# Mutating a minibinder against a dual specificity phosphatase domain protein

The target is a dual specificity phosphatase domain protein from Mycolicibacterium hassiacum.

Target sequence: MIRVGTITGGDMTRWPYDDVLHAWWVRPGRLLAGEYPSSLSADTAVRKVRLLVDAGIDTTVDLTEPNELEPYVDALQSAAAERGREIRHVRFPIPDNHVIDHDDYDEILAFLNDEFASGRTVYLHCVGVVRAAPARWSAVC

Starting binder: DLEEFLEIAFKMFKEFMELIMEELEEFLKDGSGEEDEELEDEILNLLIKFIIIMMKHFKKFRKEMEEDQQ

All structures and outcomes here are computed predictions for the interface, not measurements.

## Trial 1: M21Q

What does glutamine do in place of methionine in the binder's first helix?

Result: Predicted affinity is higher, and M21Q enters the parent sequence. Both side chains pack against target Val26, but glutamine adds hydrogen bonds to target Trp24 and the Trp25 backbone. Its amide probably suits this strand's available polar groups.

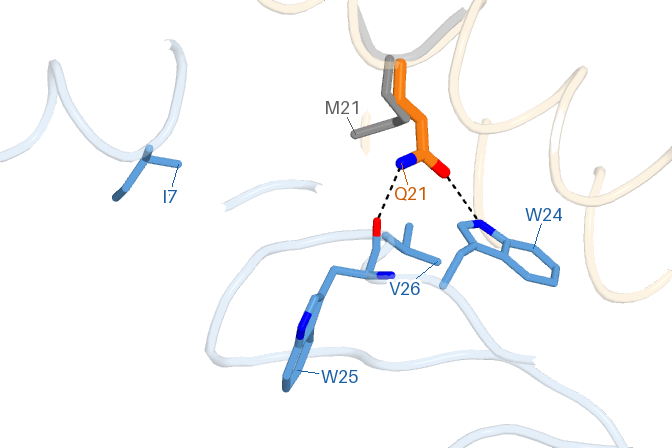
M21Q near target Trp24, Trp25 and Val26, with the old side chain gray, the new one orange and target residues blue. In every panel, a dashed line is a polar contact in that particular model; a bond that most other predictions lack is treated as absent in the text.

## Trial 2: E3W, F10N, K14D, Q21V

How does the first helix take these mutations?

Result: The binder is predicted to bind much more weakly. Asn10 loses phenylalanine's packing around target His22 and Trp24, Asp14 gives up lysine's salt bridge to target Asp18, and Val21 cannot make glutamine's hydrogen bonds. Any of these could contribute.

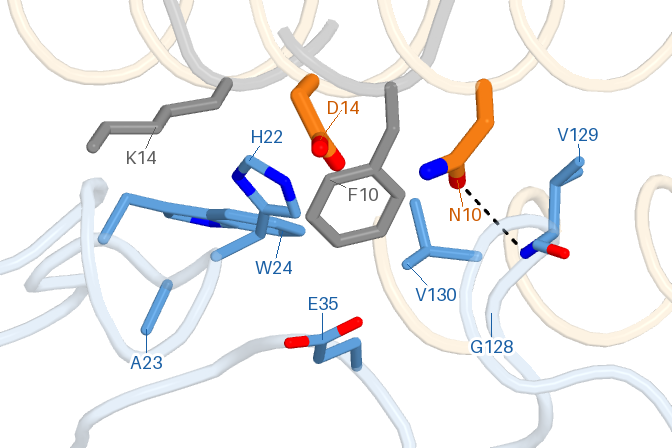
F10N and K14D near target His22, Trp24 and Val129.

## Trial 3: E25Y, I51V, K56L, K59R

What happens when both helices change?

Result: This variant is predicted to bind more tightly and becomes the parent sequence. Tyr25 gains a hydrogen bond to the target's Val26 backbone. Leu56 retains contact with target Ile94 and Ile100, plausibly suiting them better than lysine. Arg59 trades salt bridges with target Glu65 and Glu68 for one with Asp96, adding a hydrogen bond to the Pro95 backbone. No mutation can be credited alone.

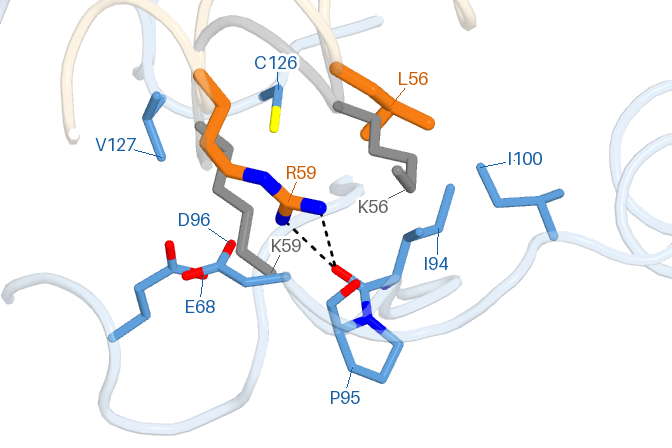
K59R and K56L near target Ile94, Pro95, Asp96 and Ile100.

## Trial 4: F10H, F13V, R59E, E66Y

What follows from swapping aromatics and reversing a charge?

Result: Predicted affinity is far lower. Binder positions 10 and 13 lose their packing, and the pose shifts. Glu59 loses the salt bridge to target Asp96 and is probably repelled by that acidic loop.

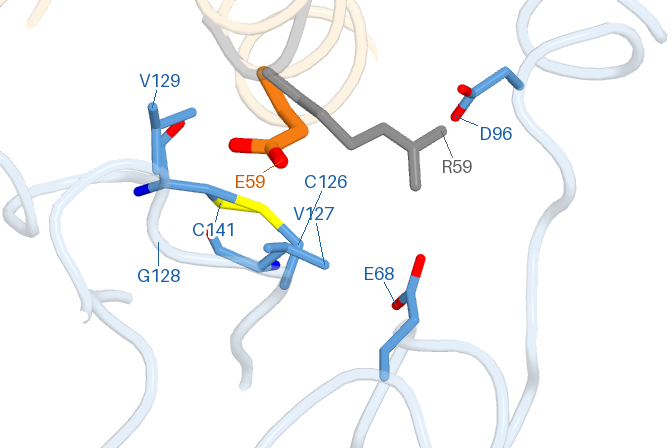
R59E near target Glu68, Asp96 and Val127.

## Trial 5: E22S, N45S, I53P, R59I

How do serines, proline and isoleucine fare?

Result: Much weaker binding is predicted. Ile59 touches target Cys126 but lacks arginine's polar bonds, and Ser45 loses the hydrogen bond to target Asn113. Pro53 still meets target Tyr105 but may distort the second helix, and the binder repositions.

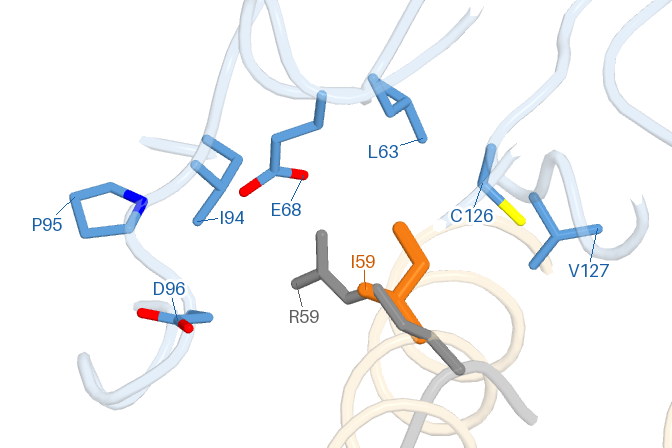
R59I near target Asp96 and Cys126.

## Trial 6: E7I, L44F, M55H, R59Q

What if positions 55 and 59 take neutral polar residues alongside these other mutations?

Result: Predicted affinity drops sharply. Gln59 keeps a hydrogen bond to the target's Ile94 backbone but cannot form a salt bridge. His55 gains backbone hydrogen bonds while losing methionine's packing on target Leu124 and His125, perhaps a poor trade in a largely nonpolar site.

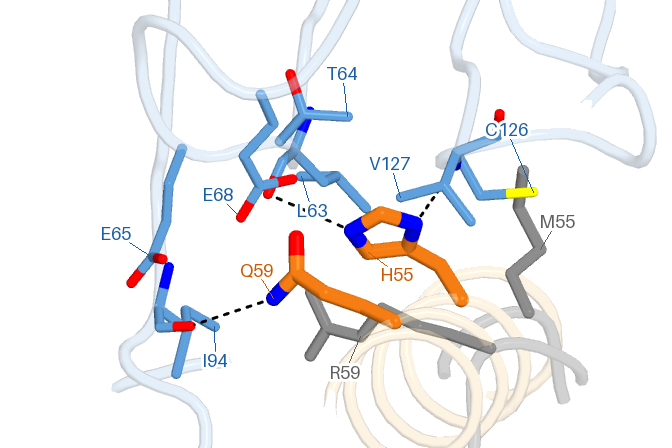
R59Q and M55H near target Leu63, Ile94 and Val127.

## Trial 7: K14R, L44K, L47Y, K49M

What comes of rearranging the binder's basic residues?

Result: Predicted affinity is about the same, and the parent sequence stays. Arg14 preserves the salt bridge to target Asp18, while Tyr47 and Met49 keep their predecessors' partners. These positions appear tolerant, though effects could cancel.

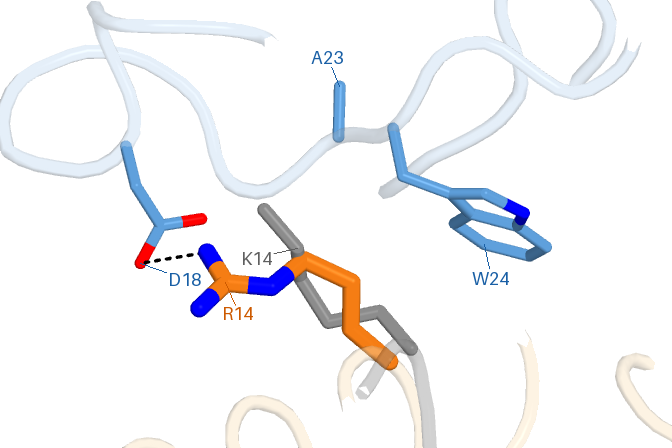
K14R near target Asp18, Ala23 and Trp24.

## Trial 8: E22K

Does reversing this charge matter?

Result: Predicted binding is essentially unchanged, so the mutation is not kept. Neither side chain makes a lasting target contact, which likely explains the indifference.

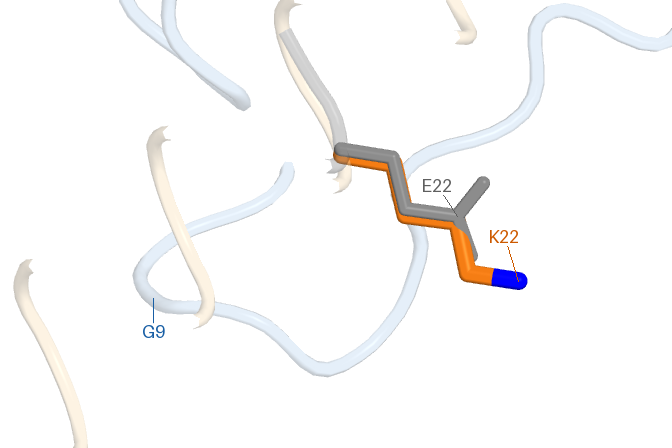
E22K with target Gly9.

## Trial 9: I48Y, V51Y, I52L, F58M

How does the second helix respond to different hydrophobic shapes?

Result: It yields a binder predicted to bind far more weakly. Tyr48 gains contacts, including a hydrogen bond to target Arg27, but Leu52 leaves target Leu63 and Met58 leaves Gly128. The first helix also loses target His22, so the bulky tyrosines may disturb the overall fit.

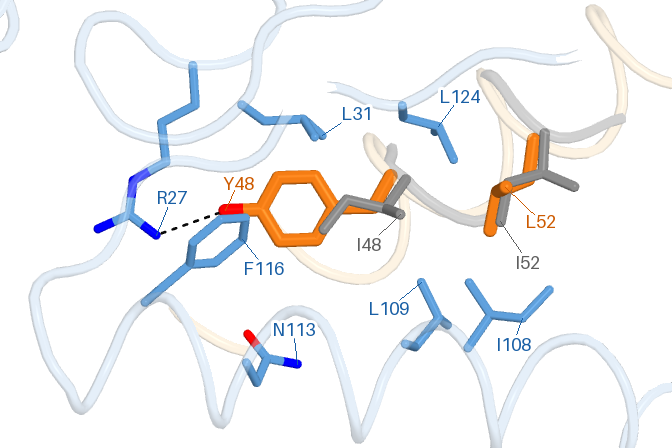
I48Y and I52L near target Arg27, Leu31, Leu109 and Leu124.

## Trial 10: M17R, L44F, N45G, L56V

What does this mix of larger and smaller residues do?

Result: Predicted affinity falls steeply. Arg17 and Val56 keep the same partners, but the pose shifts and contact with target His22 disappears. Gly45 cannot reach target Asn113 and may loosen the helix; the contacts single out no cause.

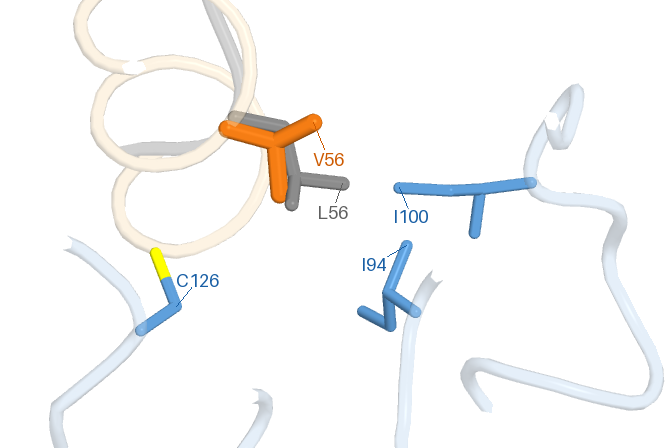
L56V near target Ile94, Ile100 and Cys126.

## Trial 11: E22N, I52L, F58L, E66L

What about an asparagine and several leucines?

Result: This variant is predicted to bind more weakly. Leu52 again swaps target Leu63 for Leu124, and Leu58 loses phenylalanine's contact with target Gly128. Since positions 22 and 66 contribute little contact, those packing changes are the likelier causes.

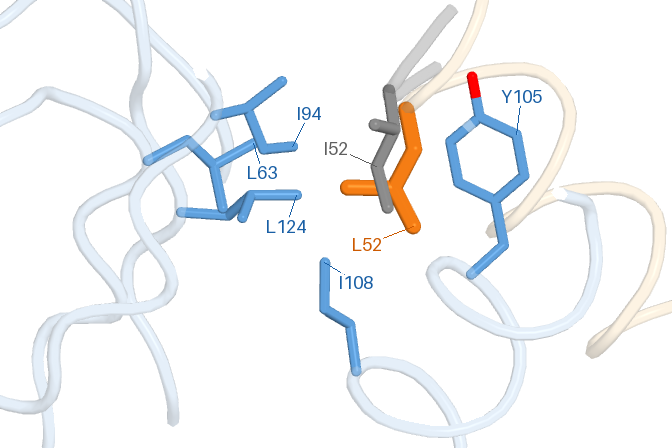
I52L near target Leu63, Tyr105, Ile108 and Leu124.

## Trial 12: K14I, Q21A, I48L, R59Y

How does a less polar binder fare?

Result: Predicted affinity is much lower, with a shifted pose. Ile14 and Tyr59 forfeit the salt bridges to target Asp18 and Asp96, and Ala21 loses its hydrogen bonds. Nonpolar surface apparently cannot replace these interactions together.

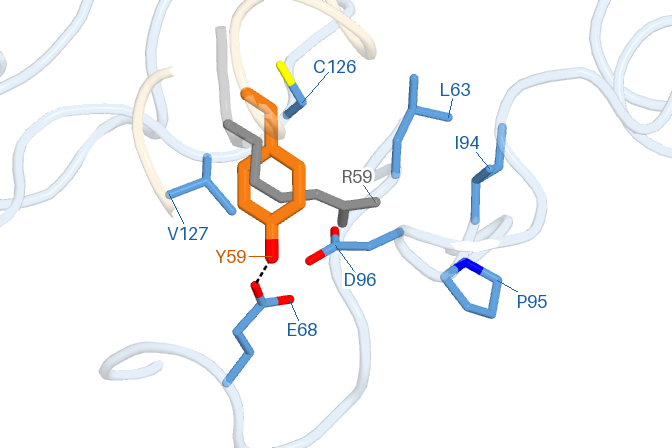
R59Y near target Asp96 and Cys126.

## Trial 13: E3V, E18D, V51L, R59G

What happens when this set includes glycine at position 59?

Result: Predicted binding is far weaker, and the model finds no reliable placement for the binder. Contacts therefore cannot explain the outcome, although losing arginine's charge and adding a flexible glycine are plausible causes.

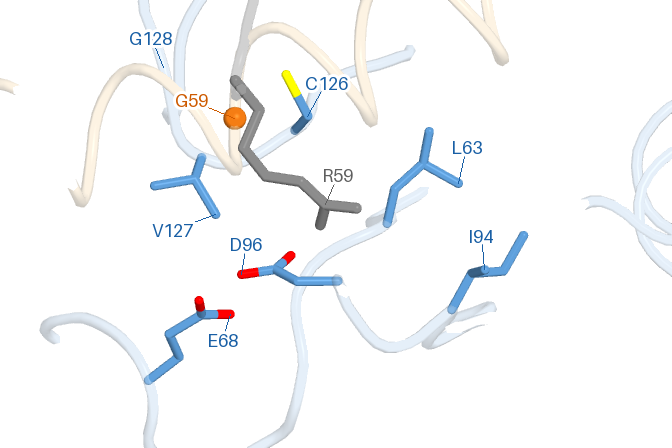
R59G with target Glu68, Asp96 and Cys126.

## Trial 14: I52S

What does serine alone do in the middle of the second helix?

Result: The binder is predicted to bind much more weakly. Ile52 packs among target Leu63, Tyr105 and Ile108, whereas Ser52 hydrogen-bonds to the target's Ile100 backbone in a displaced pose. This isolated mutation suggests the pocket needs hydrophobic bulk.

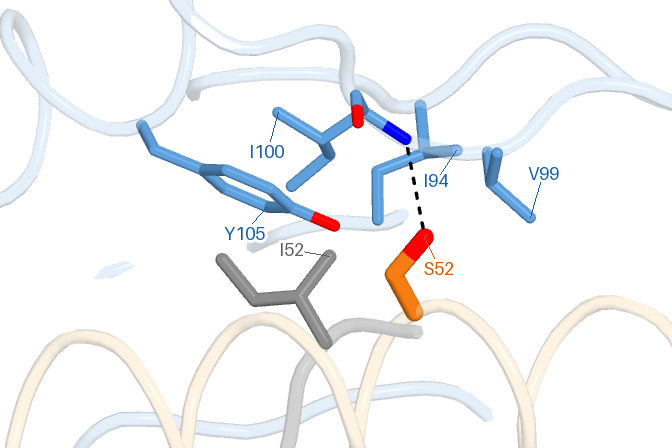
I52S near target Ile100 and Tyr105, with the old binder overlaid on the new pose.

## Trial 15: L6M, E7M, M17L, R59M

What is the effect of these methionine exchanges?

Result: Predicted affinity is lower. Met59 preserves packing against target Cys126 and Val127 but loses arginine's polar bonds, suggesting that length alone is insufficient. Met7 also gives up a hydrogen bond to target His22.

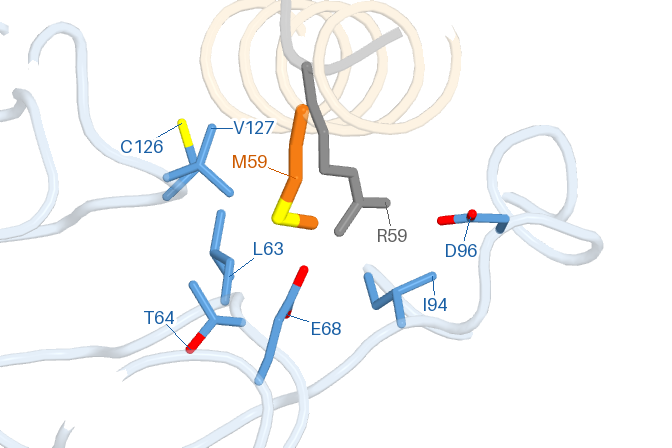
R59M near target Asp96, Cys126 and Val127.

## Trial 16: Q21I, L44M, V51L, R59K

What if lysine returns to position 59 with these companions?

Result: Predicted binding is about level, leaving the parent sequence unchanged. Lys59 forms salt bridges with target Glu68 and Asp96, so either basic residue seems to serve. Ile21 keeps only its packing on target Val26; glutamine's hydrogen bonds are thus dispensable here, or their loss is offset.

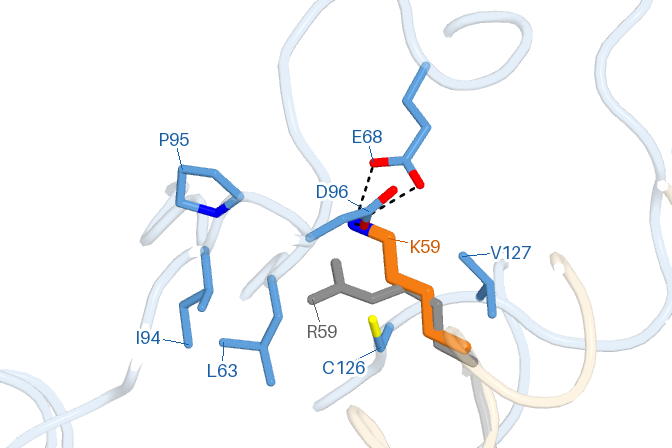
R59K near target Glu68, Asp96 and Cys126.

## Trial 17: K11F, K29E, I52M, M55L

What follows from replacing these lysines and moving a methionine?

Result: Predicted affinity is higher, and this becomes the parent sequence. Met52 keeps isoleucine's partners and also reaches target Leu109 and Leu124. Leu55 trades target Gly34 and Cys126 for Trp24. Phe11 and Glu29 make little or no contact, so better core packing is the likely explanation, though no mutation is isolated.

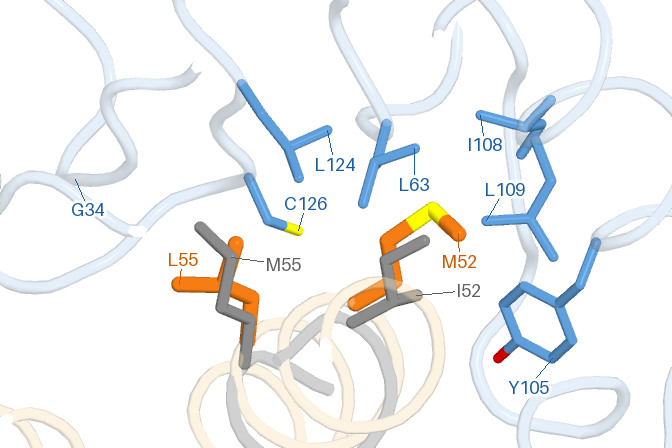
I52M and M55L near target Leu63, Tyr105, Leu109 and Leu124.

## Trial 18: E3R, E7I, F11L, E29Q

How does removing acidic residues from the first helix play out?

Result: The variant is predicted to bind more weakly and is set aside. Arg3 loses glutamate's salt bridge to target Arg131. Ile7 and Leu11 add packing on target Val130 and His22, apparently without compensating, while Gln29 only grazes the target.

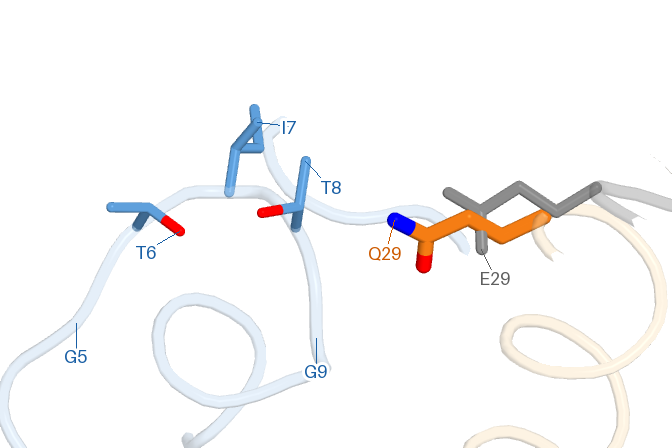
E29Q near target Thr8 and Gly9.

## The final design

The best design comes from trial 17 and is predicted to bind far more tightly than the start, with a confidently modelled interface. It carries K11F, M21Q, E25Y, K29E, I51V, I52M, M55L, K56L and K59R.

Final binder: DLEEFLEIAFFMFKEFMELIQEELYEFLEDGSGEEDEELEDEILNLLIKFVMIMLLHFRKFRKEMEEDQQ

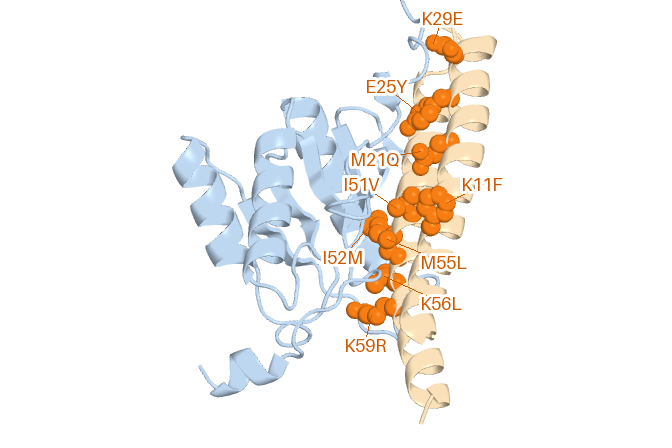
The final complex, with the target pale blue, the binder pale orange and side chains that differ from the start as orange spheres.

## What this target wants from a binder

The predictions favor a hydrophobic face on the second helix, at binder positions 48, 51, 52, 55 and 56. Position 52 has the clearest evidence: isoleucine or methionine suits the pocket around target Leu63, Tyr105 and Ile108.

Around that core, they favor arginine or lysine at 59, facing target Glu68 and Asp96, and at 14, facing target Asp18. The best design also keeps Phe10 and Phe58 against target Gly128 and Val129, Asn45 bonded to target Asn113, and Gln21 and Tyr25 bonded to the target's Trp24–Val26 strand.

The predictions argue against serine at 52 and against neutral or acidic residues at 59. Tyrosines at 48 and 51, and proline or glycine within the second helix, also look unfavorable. Except for serine at 52, these warnings rest on combined mutations.